Engineer: The target is the probable chemoreceptor glutamine deamidase CheD, from unclassified Planctomycetota: MEEKDVPIGQWVAAEGPVTLAAQGVGSCLVLTLYDRKRRSGALAHAMLPTANGASKETENNSRYVDRAVREMLQRMLDQGSQRGDLQAKIAGGANMFDAPGRDIGKENVSSAKEALRRENVSLVAECVGGANGRSIEFCVTSGVMTIKTKL

The starting minibinder is: NKEKIMFKEFYKKLMKIFKAIKKFEKLPKVKREPIFGGLPPIPDIKSLEDFVEAGEKLIDFLDENIDKISEDDVLMAMAILENKYFKFIRNQ

Folding the sequences together gives this model.
């Protein structure tokens, strides 16, 4: 099966037998959308929780969780998906240093959940938080997310 | 042993880098366009020394441009450094 890397700050949508991968996921959030009827999906490797009017020029290179959710969803709807057929999964959102102050990983997770709720897309699984990095693989045709951590 | 000593020294510098970046998180929230494309490129990391050097150069850039950067630029830099770190560790 073909594997395609999704770099930090980007998202990819695909149809057919491909695995989308995100490496080195720390505080970033990986979000997948899967349509089992069309056997299609998308993966985002987002960095920051909320755009808040930041740059609008990075289409398809969404660094913000909330923007990535909207862009990915729109792409899949344009391709023929129905919201009720979509299943979302999220992974990542670690806090590597457990430092006081702002926990970007947790903020990314919260932003993803709020964006999915707002768009009426079902979140069916999550593997978030902790202090360790993750590598994620997402099989587009099956919707299976495989998560590898260093122990 | 040489590898164990290098990892210990690397971890100390990694912690200093993240602490230094934290001072930029205290910047007043200012409505500026993030300069994402203006950040210095982070090269492929092939050693712990490469990572420390990249982090130190990034911190110097943020210091020199403190009146031009946004909070998002700082958070972006942290995320990129984390990504490079975890990619390097995984390949060890």

Analyst: All structures and effects on binding here are computed predictions, not laboratory measurements.

Engineer: In the binder's third helix, Phe86 lies against the target's Gly24, Gly26 and Met96, while Arg90 hydrogen-bonds to target Gln23 and Ser135, near Lys148. What does p.Phe86Arg/p.Arg90Gln do to the interaction?

Analyst: Nothing notable is predicted, so the starting design stays. Arg86 covers much the same patch and hydrogen-bonds to the target's Ala131 backbone. Gln90 bonds to Ser135 and the Gly24 backbone.

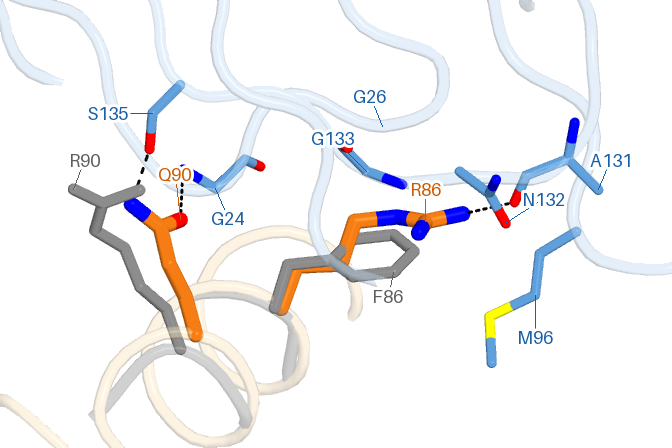
The p.Phe86Arg/p.Arg90Gln sites near target Gly24, Ala131 and Ser135, with old side chains gray, new ones orange and target residues blue. Here and below, any dashes link polar atoms that lie close in one sampled model; only those that persist from model to model count as bonds in the text.

Engineer: Verdict on p.Gly38Glu/p.Pro41Asp/p.Phe86Arg? Besides replacing Phe86, it alters two binder loop residues with no steady target contact.

Analyst: Beneficial, as predicted, making this the best design so far. Arg86 again reaches target Ala131, and the first helix meets target Phe97 through different residues. Neither new acid makes a steady contact, and no single mutation can take the credit.

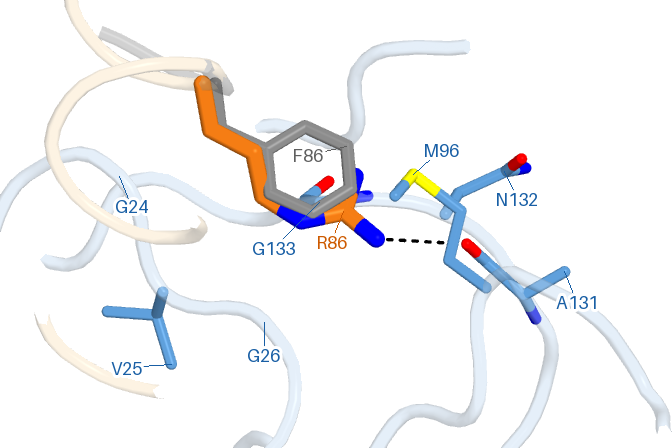
The p.Phe86Arg site with target Gly24, Gly26, Met96 and Ala131.

Engineer: Binder Tyr11 touches target Phe97, Met76 rests against target Met47, Leu48, Arg63 and Tyr64, and Arg86 bonds to Ala131. Is binding preserved, improved or reduced by p.Tyr11Trp/p.Met76Leu/p.Arg86Ser?

Analyst: Predicted binding is reduced. Trp11 has no steady partner, Leu76 loses Tyr64, and Ser86 touches only Gly24. Serine is probably too short for that patch, though any of these losses could matter.

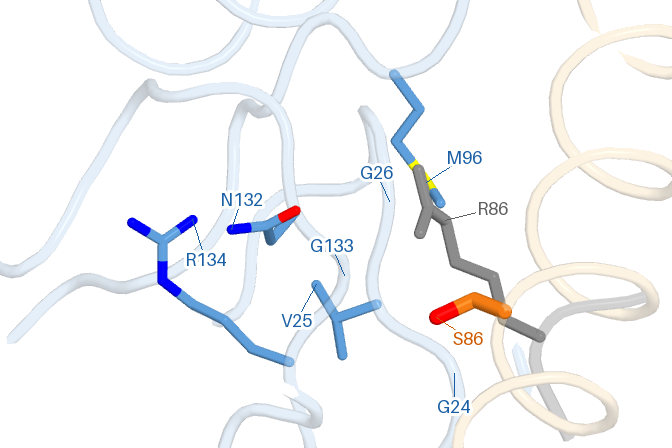
The p.Arg86Ser site with target Gly24, Gly26 and Met96.

Engineer: Say what p.Glu33Gln/p.Ala79Tyr/p.Asn83Asp does. Loop residue Glu33 hydrogen-bonds to the target's Ser55 backbone. In the third helix, Ala79 touches target Met47, and Asn83 bonds to the target backbone at Gln23 and Gly24.

Analyst: It greatly loosens the modelled interaction, and the binder shifts. Gln33 and Asp83 lose those bonds, while Tyr79 extends to target Ser27, Cys28, Leu48 and Ile104. Aspartate lacks asparagine's hydrogen-bond donor, and the bulky ring may displace the helix.

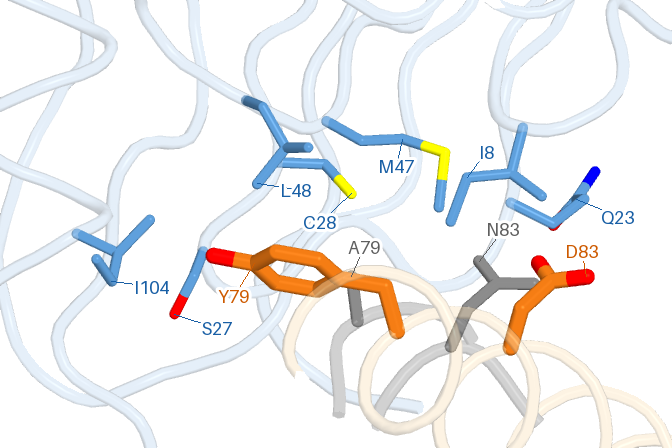
The p.Ala79Tyr/p.Asn83Asp sites with target Gln23, Ser27, Met47 and Ile104.

Engineer: Verdict on p.Phe36Asp/p.Asn83Phe/p.Arg86Met? The binder's loop residue Phe36 leans on target Arg63 and Tyr64, while Asn83 and Arg86 both bond to target backbone.

Analyst: Detrimental in the prediction. Asp36 makes no steady contact, even with Arg63. Phe83 and Met86 still touch the target, but neither side chain can supply the lost hydrogen bonds, which may contribute.

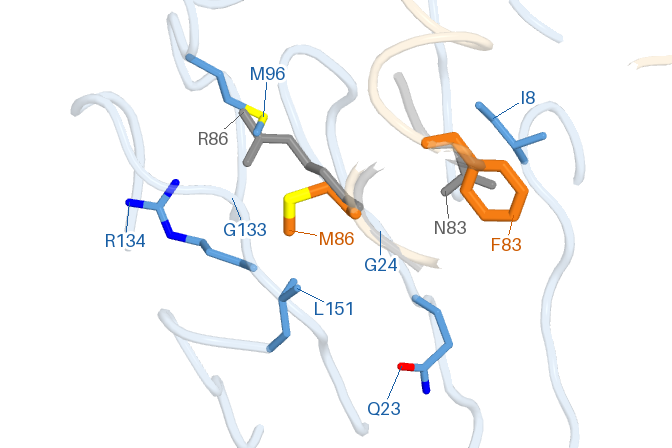
The p.Asn83Phe/p.Arg86Met sites with target Ile8, Gln23, Gly24 and Met96.

Engineer: Binder Met76 sits by target Met47, Leu48, Arg63 and Tyr64, and Tyr85 touches target Met96. Is binding preserved, improved or reduced after p.Met76Glu/p.Tyr85Ser?

Analyst: It is predicted to fall sharply. Glu76 forms a salt bridge with Arg63 but loses Leu48 and Tyr64, and Ser85 loses Met96. The charge pair apparently cannot repay the missing hydrophobic contact.

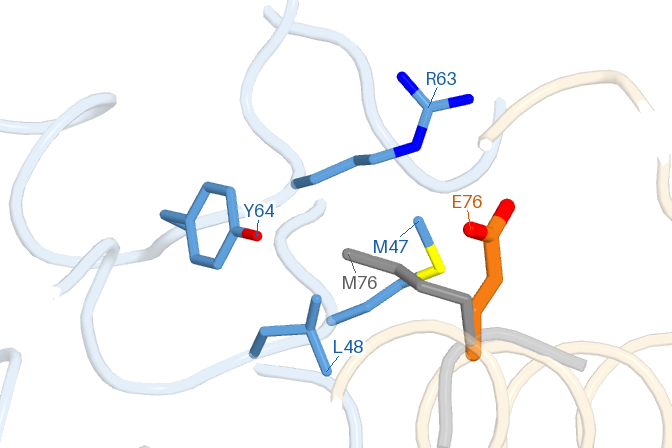
The p.Met76Glu site with target Met47, Leu48, Arg63 and Tyr64.

Engineer: What does p.Lys8Ser/p.Ile80Ser do? Binder Lys8 touches target Phe97, and Ile80 touches target Met47.

Analyst: The modelled interaction holds, and the best design so far stays. Ser8 loses Phe97, and Ser80 only grazes target Ile8 and Met47. Binder Leu14 and Phe18 now meet Phe97, perhaps compensating.

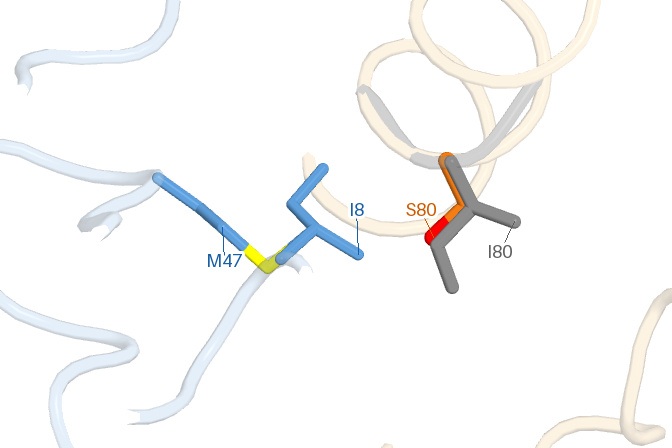
The p.Ile80Ser site with target Ile8 and Met47.

Engineer: Verdict on p.Phe18Met/p.Glu82Arg? Binder Phe18 just brushes target Arg102, while Glu82 hydrogen-bonds to both the backbone and side chain of target Ser27.

Analyst: Predicted to be detrimental. Met18 has no steady contact, and Arg82 leaves Ser27 for target Met96 and a salt bridge with Asp98. Arginine cannot accept hydrogen bonds as a carboxylate does, a likely cost.

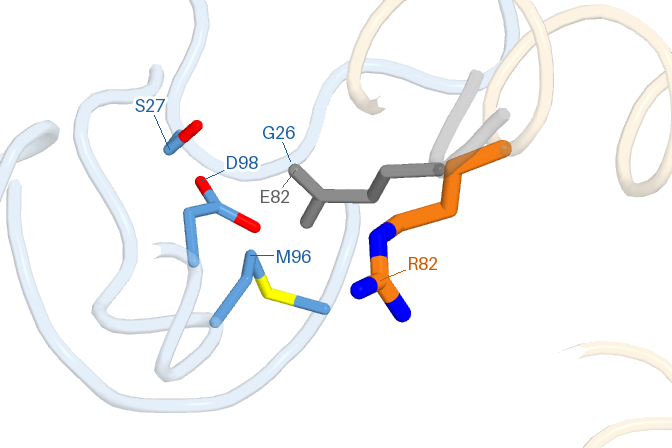
The p.Glu82Arg site with target Ser27, Met96 and Asp98.

Engineer: In the third helix, Asp72 touches target Leu48 and bonds to Tyr64, while Leu75 contacts target Leu48 and Ile104. How does binding fare with p.Asp72Glu/p.Leu75Tyr?

Analyst: It is reduced in the model. Glu72 keeps the hydrogen bond but no longer nestles against Tyr64, and Tyr75 trades Leu48 for target Arg102. The larger side chains may fit this patch less snugly.

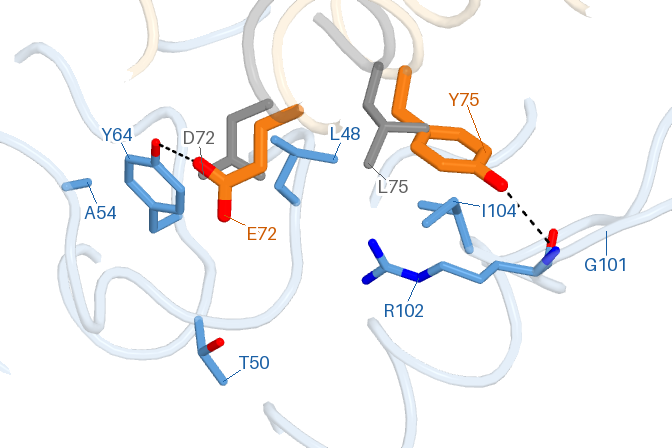
The p.Asp72Glu/p.Leu75Tyr sites with target Leu48, Tyr64, Arg102 and Ile104.

Engineer: Say what p.Glu33Ile/p.Tyr85Val/p.Arg86Tyr does. The original residues engage the target's Ser55, Met96 and Ala131, respectively.

Analyst: It loosens the predicted interaction. Ile33 loses its bond, and Val85 contacts target Phe97 instead. Tyr86 bonds to the target backbone at Gly133 and Lys150, seemingly too little to offset the other changes.

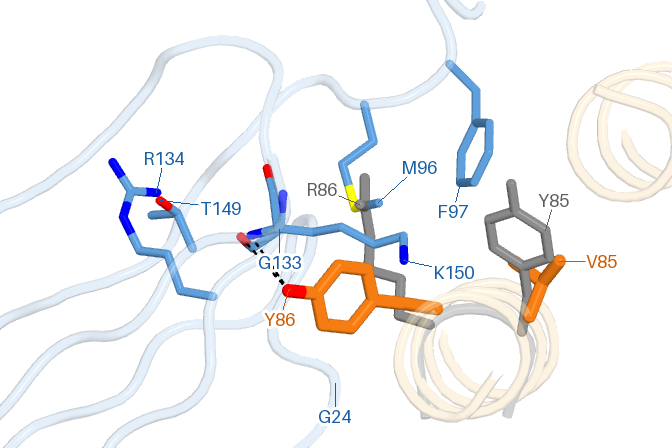
The p.Tyr85Val/p.Arg86Tyr sites with target Met96, Phe97, Gly133 and Lys150.

Engineer: Verdict on p.Lys31Phe/p.Glu82Lys? Binder Lys31, in the loop, skims target Asn52, and Glu82 holds target Ser27.

Analyst: Strongly detrimental, by prediction. Phe31 finds no steady partner. Lys82 abandons Ser27 for the target's Asp98 and Met96 backbone. Both variants with a positive charge here suffer, suggesting that the Ser27 bonds outweigh that salt bridge, though neither isolates the mutation.

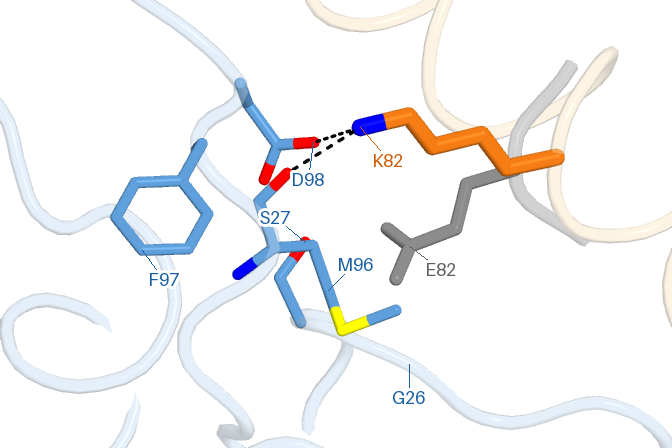
The p.Glu82Lys site with target Ser27, Met96 and Asp98.

Engineer: Binder Glu71 has no steady contact, Ala79 touches target Met47, and Arg90 bonds to target Ser135 beside Lys150. Is binding preserved, improved or reduced by p.Glu71Ser/p.Ala79Arg/p.Arg90Lys?

Analyst: Predicted binding is preserved, so nothing carries forward. Ser71 remains unengaged, and Lys90 bonds to target Gln23 and Ser135. Arg79 bonds to target Ser27 and pairs with Asp98, so this position can apparently take a long, flexible side chain.

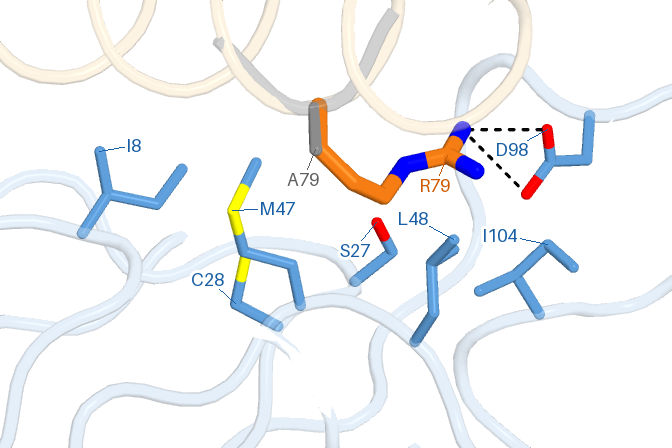
The p.Ala79Arg site with target Ser27, Met47 and Asp98.

Engineer: What does p.Pro28Ala/p.Arg90Gln do? Pro28, in the binder's first helix, has no steady contact, and Arg90 bonds to target Ser135 close to the positive Lys148.

Analyst: It tightens the modelled interaction and becomes the best design so far. Gln90 bonds to target Gln23 and Ser135 and touches Lys150, without the like-charge repulsion. Ala28 stays off the target but might steady its helix. Gln90 also appeared in the neutral first variant, so the credit is uncertain.

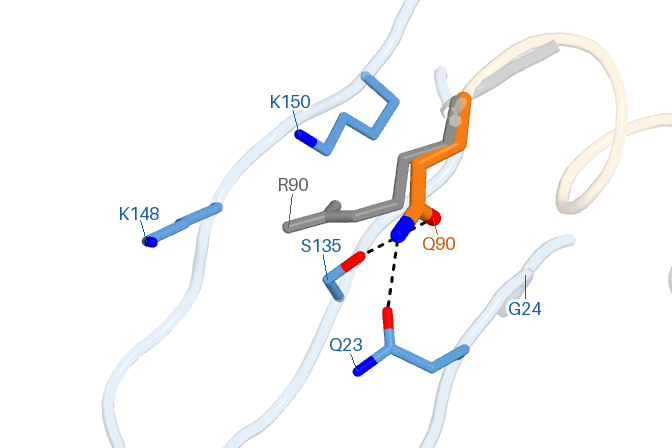
The p.Arg90Gln site with target Gln23, Ser135, Lys148 and Lys150.

Engineer: Verdict on p.Asn83Phe/p.Arg86Tyr? Binder Asn83 bonds to the target backbone at Gln23 and Gly24, and Arg86 does so at Ala131.

Analyst: The prediction is detrimental. Tyr86 retains the Ala131 bond. Phe83 reaches target His45 but forfeits both backbone bonds, a loss shared by every variant replacing Asn83 and a plausible cause.

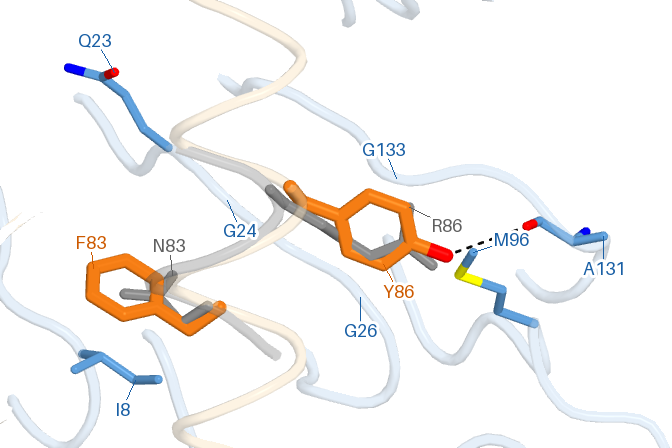
The p.Asn83Phe/p.Arg86Tyr sites with target Gln23, Gly24 and Ala131.

Engineer: In the binder's loop, Gly37 grazes target Arg63, and Leu39 has no steady contact. How does binding fare with p.Gly37Pro/p.Leu39Lys?

Analyst: It is preserved in the model, and neither mutation is kept. The backbones of Pro37 and Phe36 bond to Arg63, while Lys39 brushes target Gln10. Phe36 no longer rests on Arg63 and Tyr64, so gains and losses may cancel.

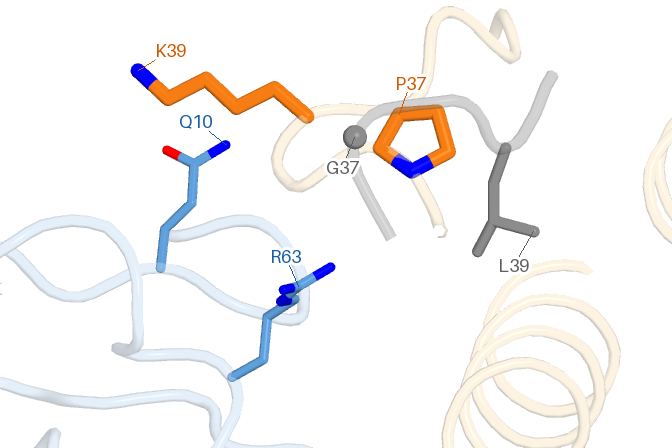
The p.Gly37Pro/p.Leu39Lys sites with target Gln10 and Arg63.

Engineer: Which design is best overall?

Analyst: The one carrying p.Pro28Ala/p.Gly38Glu/p.Pro41Asp/p.Phe86Arg/p.Arg90Gln. It is predicted to bind far better than the start, with a confidently modelled interface.

Its sequence is: NKEKIMFKEFYKKLMKIFKAIKKFEKLAKVKREPIFGELPDIPDIKSLEDFVEAGEKLIDFLDENIDKISEDDVLMAMAILENKYRKFIQNQ

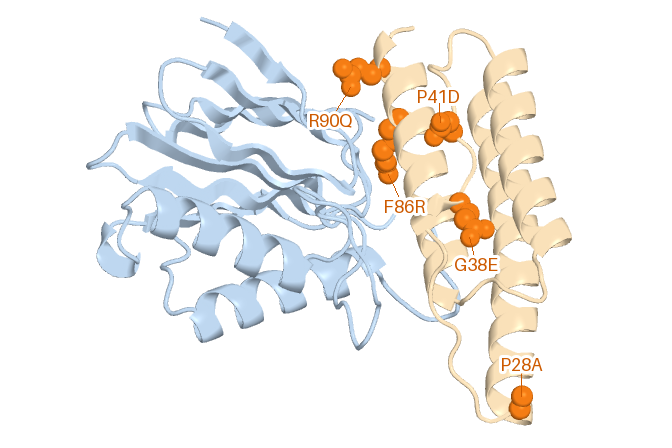
The final complex, with the target pale blue, the binder pale orange and side chains differing from the start as orange spheres.

Engineer: What does this target want from a binder?

Analyst: The predictions favor a third helix that combines hydrogen bonds with hydrophobic contact, though mutations came in groups and individual roles are inferred. On the polar side, they favor binder Glu82 at target Ser27, Asn83 at the Gln23 and Gly24 backbone, a long donor such as Arg86 reaching Ala131, and neutral Gln90 at Ser135, near the target's lysines.

Binder Leu75 and Met76 suit the hydrophobic patch around target Met47 and Leu48, with Asp72 bonding to Tyr64. Tyr85 and the first helix cover target Met96 and Phe97, while the loop offers Glu33 to Ser55 and Phe36 to Arg63 and Tyr64. Binder positions 8 and 80 appear tolerant.

The predictions disfavor variants with a positive charge at 82, no amide at 83, tyrosine at 75 or 79, or small side chains at 85 or 86. They also argue against trading established hydrogen bonds or hydrophobic contact for a new salt bridge.